# Interface edits to a minibinder against NsrR

The target is the HTH-type transcriptional regulator NsrR from Bacillaceae.

Target sequence: MQLTIFTDTSLRTLMYLGIKENEIITLNEISTVYDVSINHLKKIAWELNKSGYIDSVNGRNGGYKLAQSPEYIQIGNIIRKYENLELVTCMKKDGFCALEPACKLKRALQEALDAYLNVLDQYTLSDLLTNQDELVEALFSDYKMKAIQH

Starting binder: GLIDLSRSMIERLEELFADKSYPLSLRTKFFVARRAAQRALRALENGDADDDELAELLANMFSFYGEAMSAAEAARQ

Predicted starting complex, target first:
């Protein structure tokens, strides 16, 4: 099971803005940090802004910053908002399973999903940023660059 | 040449980043500038980037490096 590139990059963008606190950050800077396309980041910024997680600041020195304190940004809510949580066809709104209502597989997968989200609901963005010095060191390390680019 | 300049920028930014007396927000500027210089250096060494791609990478390198140096100078006041 793997988060989409959209959700992963959205979470990384929020973490970077949290490290920068109230500074206004351009998409070019975020693109440089994570080596991701500006066009992809425009889509992410639009969705994050629409969702109320970041504010757009207009003008020559414009960019983005967090719209909420990191302690109010719940990680589980980001996952629910951006991820498709229909793990199998019969969990879809219009999905079919010939074994319903007796299907133990659907029930087991729903329990696993609930447990997964329950764990994520215990985390805010602030909880992910408690080791900011270590995060900055990791971003600076060539080791992390090599691992991502392989 | 540009290759030597890029390497010199990277070395300088690594020295600045190692100095933990700088605030975290400033140390991230050193990181961003080094990332931009590394991208430009790779393009220069590989020689495969077209002229527009290389110009953009060099522009980013100079812009972020200038920001980092100005911020470092202000912090020494």
């Amino acid at each position: 099971m793997q988060l989409t590139i959209f959700t992963d990059t959205s979470l990384r963008t929020l973490m970077y803005l949290g490290i920068k606190e109230n500074e206004i950050i351009t998409l070019n800077e975020i693109s440089t940090v994570y080596d991701v396309s500006i066009n992809h980041l425009k889509k992410i910024a639009w969705e994050l802004n629409k969702s109320g997680y970041i504010d757009s600041v207009n003008g020559r020195n414009g960019g983005y910053k967090l719209a909420q304190s990191p302690e109010y940004i719940q990680i589980g809510n980001i996952i629910r908002k951006y991820e498709n949580l229909e793990l199998v066809t019969c969990m879809k709104k219009d999905g079919f399973c010939a074994l319903e209502p007796a299907c133990k597989l659907k029930r087991a997968l729903q329990e696993a999903l609930d447990a997964y989200l329950n764990v994520l609901d215990q985390y805010t963005l602030s909880d992910l940023l408690t080791n900011q010095d270590e995060l900055v060191e990791a971003l600076f390390s060539d080791y992390k660059m090599k691992a991502i680019q392989h | 040449g540009l290759i030597d300049l890029s390497r010199s920028m990277i070395e300088r930014l690594e020295e600045l980043f190692a100095d933990k007396s700088y605030p975290l927000s400033l140390r991230t500027k050193f990181f961003v500038a080094r990332r931009a210089a590394q991208r430009a250096l790779r393009a220069l060494e590989n020689g495969d980037a077209d002229d527009d791609e290389l110009a953009e990478l060099l522009a980013n390198m100079f812009s972020f490096y200038g920001e980092a140096m100005s911020a470092a100078e202000a912090a020494r006041q």

All structures and binding outcomes here come from computation, not experiment.

## 1. F64V

Binder F64, on helix 3, packs against target N28, E29 and T32. Were the binder to take on F64V, the predicted result would be a large loss of binding. No reliable bound structure emerges. Valine is probably too short to cover the surface that the ring reaches.

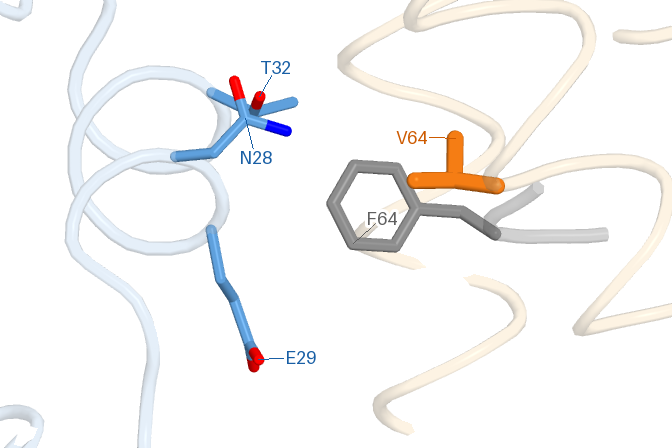
F64V near target N28, E29 and T32, with the old side chain gray, the new one orange and target residues blue. In every panel, a dashed line is a polar contact in that particular model; the text goes by what most predictions agree on, which may be fewer bonds.

## 2. F17A

Binder F17, on helix 1, lies against target V136, E137 and F140. The predicted effect of F17A is that binding gets stronger, and this becomes the running best. Alanine makes no stable contact, but binder L24, F31 and V32 gain packing on target D133, V136 and F140, respectively, while binder E14 and T28 lose contacts. Removing the ring may let helix 2 settle differently.

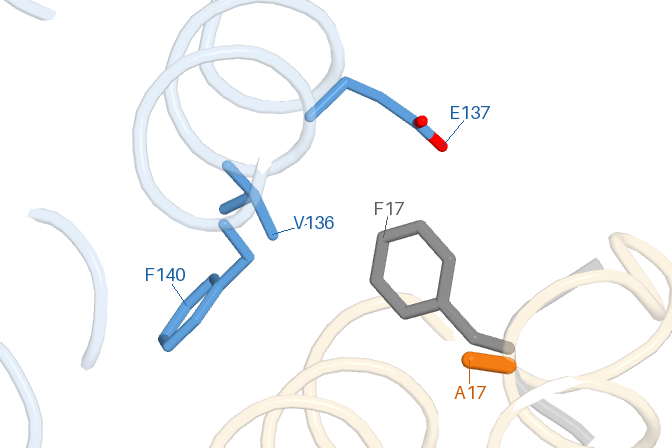
F17A near target V136, E137 and F140.

## 3. L24R, T28Q, A55E, N60D

On helix 2, binder L24 packs on target Q132, D133 and V136, and T28 on target K20. On helix 3, A55 has no stable contact and N60 grazes target N28 and T32. The predicted affinity conferred by these edits trails that of the running best. R24 pairs with target D133, while Q28 and D60 hydrogen-bond to target K20 and N28. However, binder R27 loses its salt bridge, and F31 and R35 lose some packing, which may outweigh those gains.

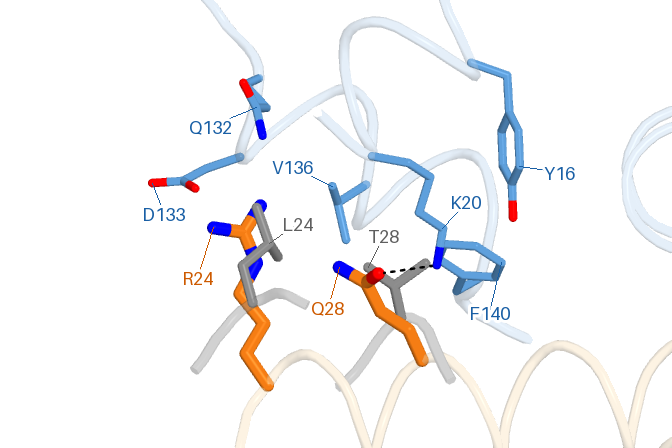
T28Q and L24R near target K20, D133, V136 and F140.

## 4. A36L, R39E, E56D

Binder R39, on helix 2, hydrogen-bonds to target T32 and forms a salt bridge with target D35. Binder A36 grazes target T32, and E56 grazes target N28 and I38. With these edits, the predicted result would be a large loss of binding. The model finds no dependable pose. Repulsion between E39 and target D35 is plausible, though untested alone.

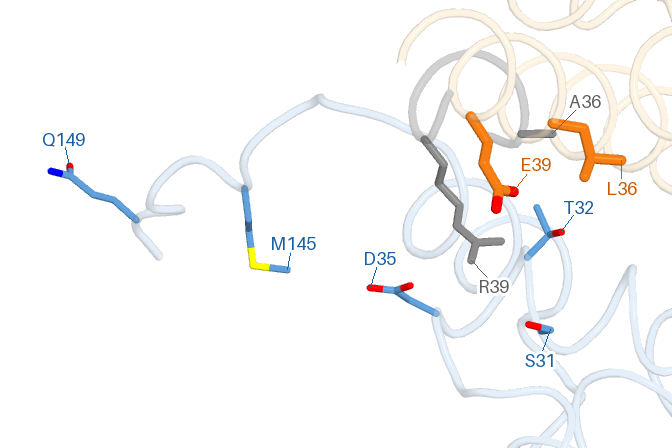
R39E and A36L near target S31, T32 and D35.

## 5. S25N

Binder S25, on helix 2, only brushes target K20 and E23. The expected effect of S25N is that binding gets neither stronger nor weaker, and serine stays. Asparagine is equally peripheral, and losing binder contacts with target D142 and M145 elsewhere appears to cost little.

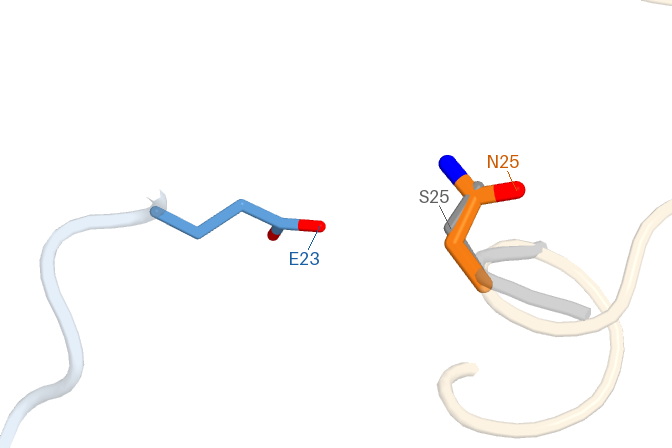
S25N near target E23.

## 6. S25D, V32A, R42N, F64Y

Binder S25 skims target K20 and E23, V32 packs on target E29 and F140, R42 pairs with target D35, and F64 rests on target E29. The computed affinity with these edits falls far below that of the running best. No trustworthy complex is obtained. Reduced packing, a lost positive charge or the added tyrosine hydroxyl could each contribute.

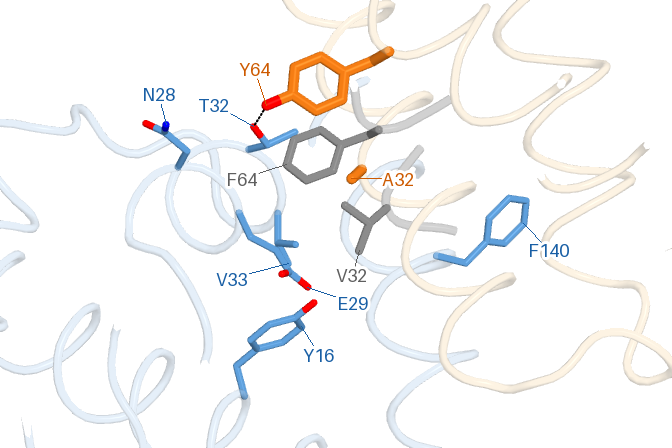
V32A and F64Y near target N28, E29, T32 and F140.

## 7. L24M

Binder L24 contacts target Q132, D133 and V136. Were the binder to take on L24M, the predicted result would be essentially no change in binding, so leucine stays. Methionine still packs on target D133 and V136, suggesting that either hydrophobic chain serves.

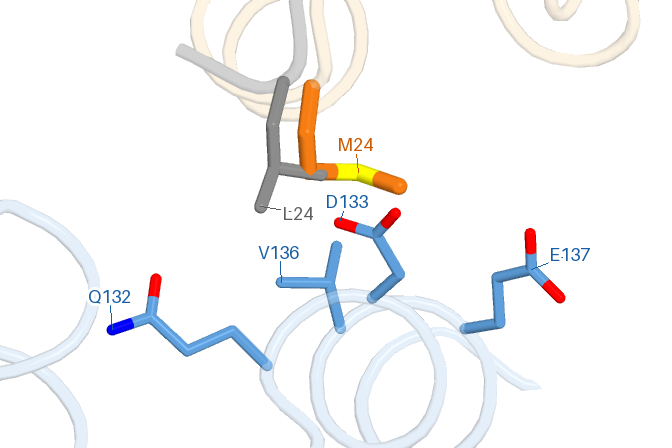
L24M near target Q132, D133 and V136.

## 8. T28M

Binder T28 packs only on target K20. The modelled effect of T28M is that binding gets stronger, and the edit is carried forward. Methionine reaches target Y16, I19, K20 and V136, although binder L24 leaves target Q132 and D133. The long, flexible, nonpolar chain probably fills a hydrophobic patch beyond threonine's reach.

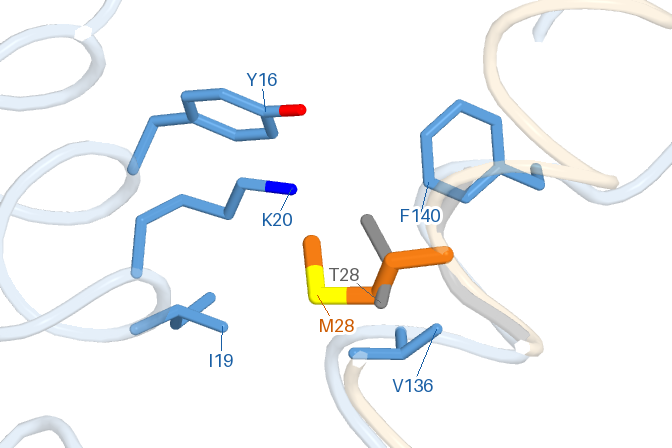
T28M near target Y16, I19, K20, V136 and F140.

## 9. R35L

Binder R35, on helix 2, packs on target T32, F140 and M145 and hydrogen-bonds to the backbone of target V33 and L139. The predicted affinity conferred by R35L trails that of the running best by a wide margin. Leucine touches only target V33. The site likely needs a long side chain that donates hydrogen bonds to backbone carbonyls, which leucine cannot do.

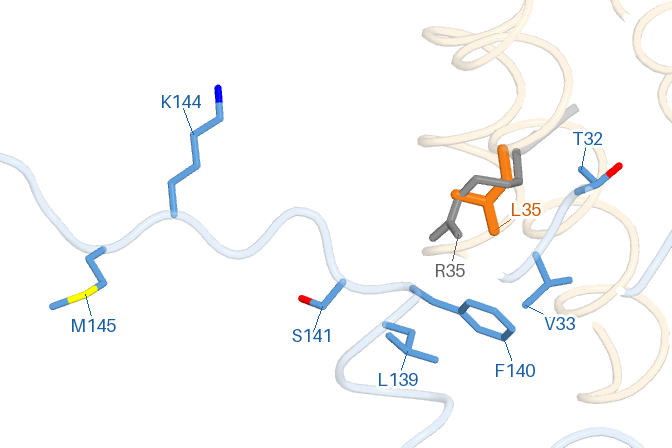
R35L near target T32, V33, L139 and F140.

## 10. S25H, V32W, R34H, R42E

Binder S25 brushes target E23, and V32 packs on target E29 and F140. Binder R34 hydrogen-bonds to the target F140 backbone and pairs with target D142, while R42 pairs with target D35. Were the binder to take on these edits, the expected result would be a severe loss of binding. The complex cannot be modelled with confidence. Tryptophan may crowd the interface and E42 may repel target D35, but their effects are not separable.

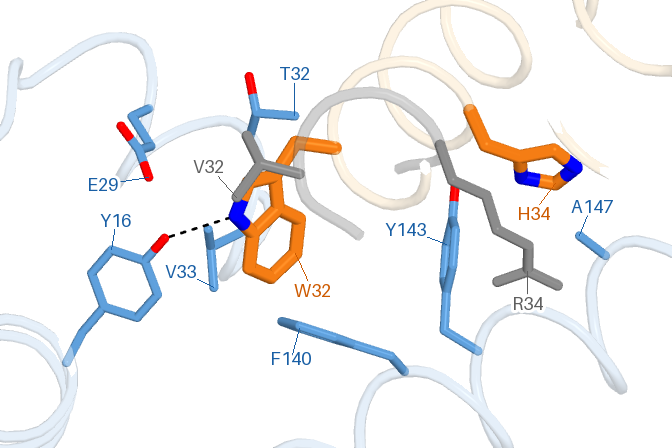
V32W and R34H near target E29, V33 and F140.

## 11. L24V, R27A, Q38L

Along helix 2, binder L24 packs on target V136, R27 forms a salt bridge with target E137, and Q38 hydrogen-bonds to target D142 and packs on target M145. The predicted effect of these edits is that binding gets weaker. V24 and A27 make no lasting contact, and L38 only skims target M145. The combined loss of reach and polar pairing probably accounts for the decline.

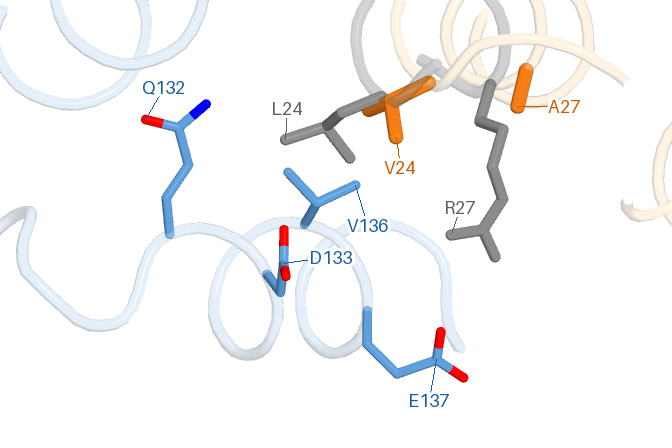
L24V and R27A near target V136 and E137.

## 12. F31N

Binder F31, on helix 2, packs on target V136 and F140. The computed affinity conferred by F31N roughly equals that of the running best, and the edit is not kept. Asparagine still meets target F140, while binder R27 loses its salt bridge. Neither the ring nor that bridge appears essential here.

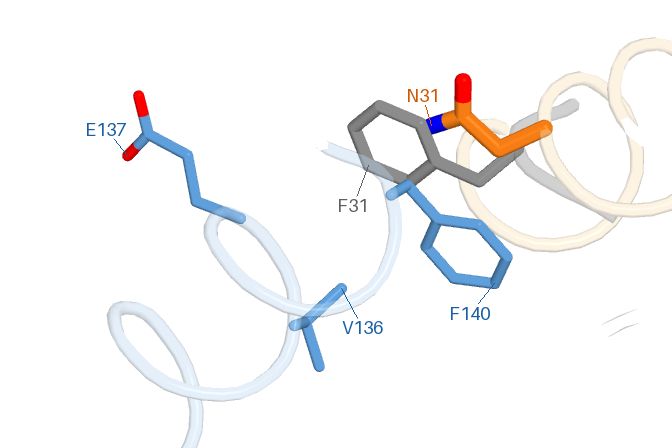
F31N near target V136, E137 and F140.

## 13. A17F, F31G, N60L

Binder A17 has no stable contact, F31 lies on target V136 and F140, and N60 grazes target N28 and T32. With these edits, the predicted result would be an improvement in binding, giving a new running best. F17 again covers target V136, E137 and F140, G31 hardly contacts the target, and L60 packs on target N28. Binder R35 and F64 gain packing on target V33 and T32, respectively. Since removing F17 helped while F31 was present, the rings may compete for one surface, although N60L could also contribute.

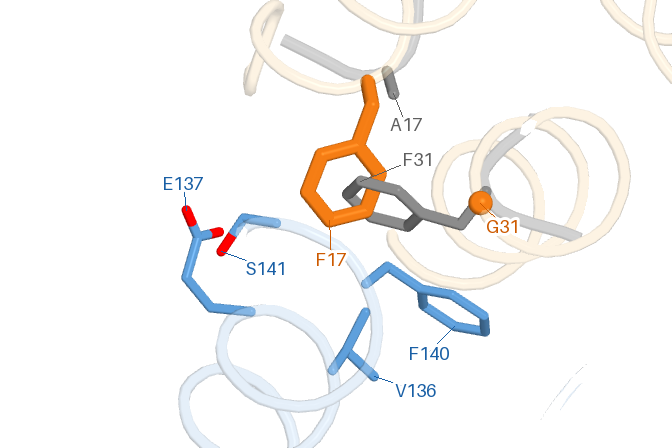
A17F and F31G near target V136, E137 and F140.

## 14. L24R

Binder L24 now contacts only target V136. The expected effect of L24R is that binding gets neither stronger nor weaker, so leucine remains. Arginine keeps that packing, hydrogen-bonds to target Q132 and pairs with target D133, while binder R35 loses packing on target V33. The new polar bonds may barely repay the cost of displacing water.

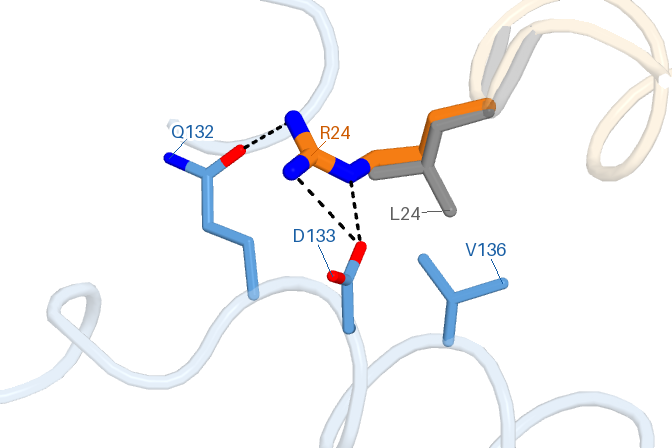
L24R near target Q132, D133 and V136.

## 15. M28R, V32A, Q38F, R42M

Binder M28 packs on target Y16, I19, K20, V136 and F140, and V32 on target E29 and F140. Binder Q38 grazes target Y143, and R42 pairs with target D35. The predicted affinity with these edits falls far short of the running best. R28 leaves most of the hydrophobic patch to pair with target E23 and E29. A32 keeps its partners, F38 packs on target M145, and M42 has no stable contact. The vacated patch and the lost bridge to target D35 are both plausible causes.

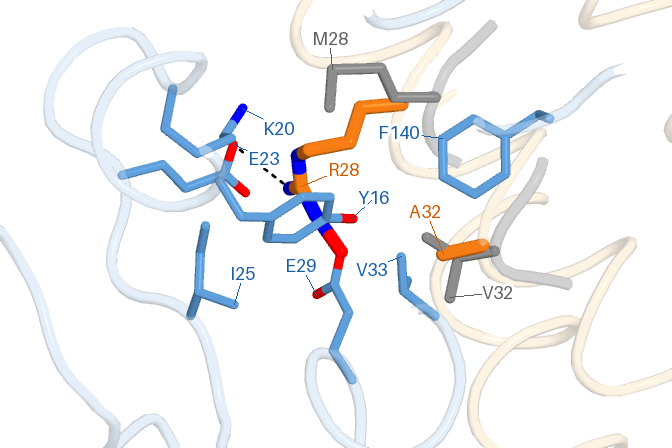
M28R and V32A near target Y16, E23, E29 and F140.

## 16. F17L

Binder F17 covers target V136, E137 and F140. Were the binder to take on F17L, the predicted result would be a loss of binding. Leucine holds no steady contact. With glycine at binder position 31, this surface apparently needs the longer reach of the ring.

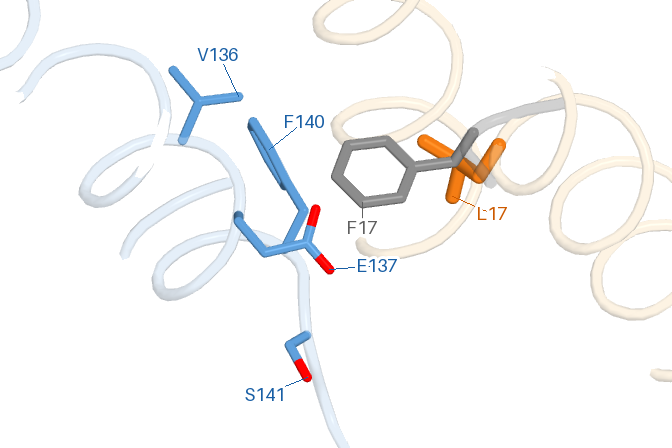
F17L near target V136, E137 and F140.

## 17. M28A

Binder M28 sits among target Y16, I19, K20, V136 and F140. The modelled effect of M28A is that binding gets weaker. Alanine only brushes target K20, V136 and F140, and a new salt bridge from binder K29 to target E23 does not compensate. This isolated edit supports the value of filling the patch.

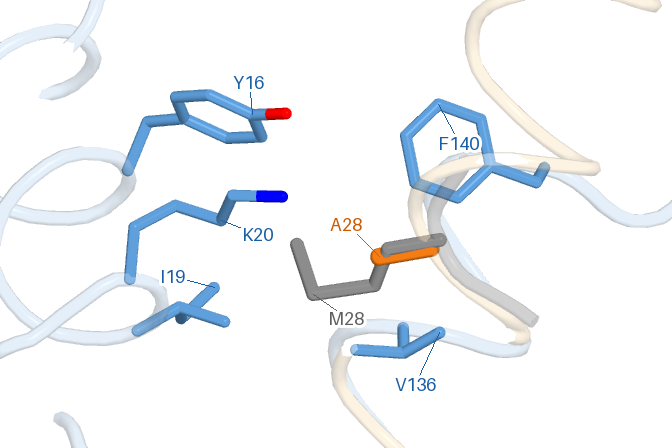
M28A near target Y16, I19, K20, V136 and F140.

## 18. L24R, S25D, R34K, R35K

Binder L24 packs on target V136, and S25 skims target E23. Binder R34 hydrogen-bonds to the target F140 backbone, while R35 packs on target T32 and V33 and bonds to the backbone of target V33 and L139. The predicted affinity conferred by these edits exceeds that of the running best, and all are kept. R24 engages target Q132, D133 and V136. K34 retains its backbone bond and adds a salt bridge to target D142. K35 still bonds to target L139 and packs on target T32 and F140. The lysines may fit better, but no edit can be credited alone. L24R by itself was neutral, and D25 sits near the like charge of target E23, so its contacts explain no gain.

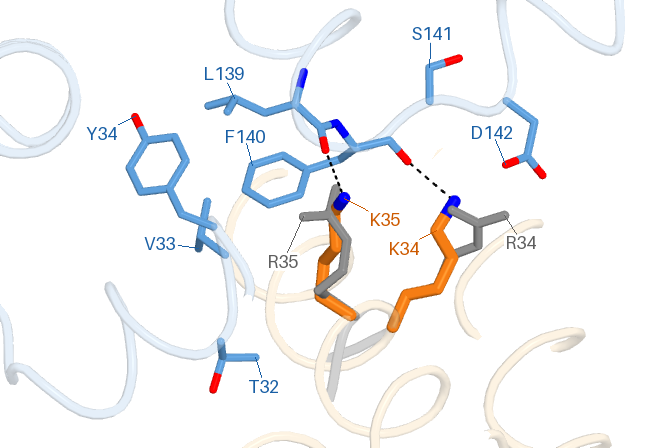
R35K and R34K near target T32, L139, F140 and D142.

## What the predictions favor

Design 18 is the best overall, with a confidently modelled interface and far stronger predicted binding than the start. It carries L24R, S25D, T28M, F31G, R34K, R35K and N60L, with F17 restored.

Final binder: GLIDLSRSMIERLEELFADKSYPRDLRMKFGVAKKAAQRALRALENGDADDDELAELLALMFSFYGEAMSAAEAARQ

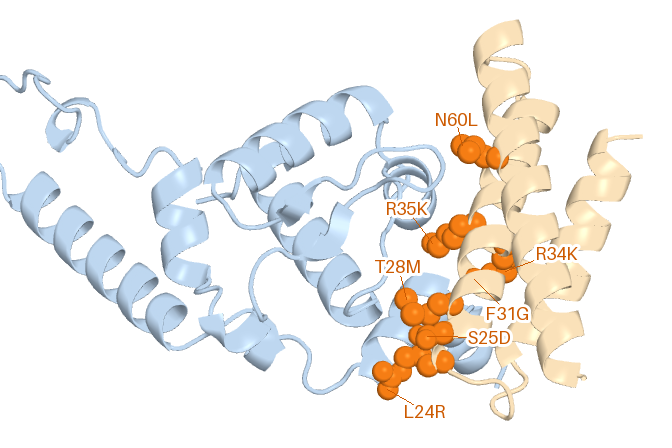
The final complex, with the target pale blue, the binder pale orange and side chains that differ from the start as orange spheres.

The predictions favor a nonpolar center. Binder position 28 suits methionine, which spans target Y16, I19, K20, V136 and F140. Phenylalanine at binder position 17 covers target V136, E137 and F140 and is favored alongside glycine at 31. Binder F64 and L60 pack around target N28 and E29, and V32 stays against target E29 and F140, though neither position 32 nor 60 is tested alone.

Around this center, the models favor long, positively charged side chains. Binder position 35 suits lysine or arginine, able to bond to the target L139 backbone. Binder K34 meets target D142, and R39 and R42 meet target D35, although evidence for these comes from grouped edits. Binder position 24 accepts leucine, methionine or arginine, and 25 appears tolerant.

The predictions argue against shrinking binder M28 or F64, placing leucine at 35, or shortening F17 once F31 is gone. Less certainly, they disfavor polar or charged residues at 28 and acidic residues facing target D35.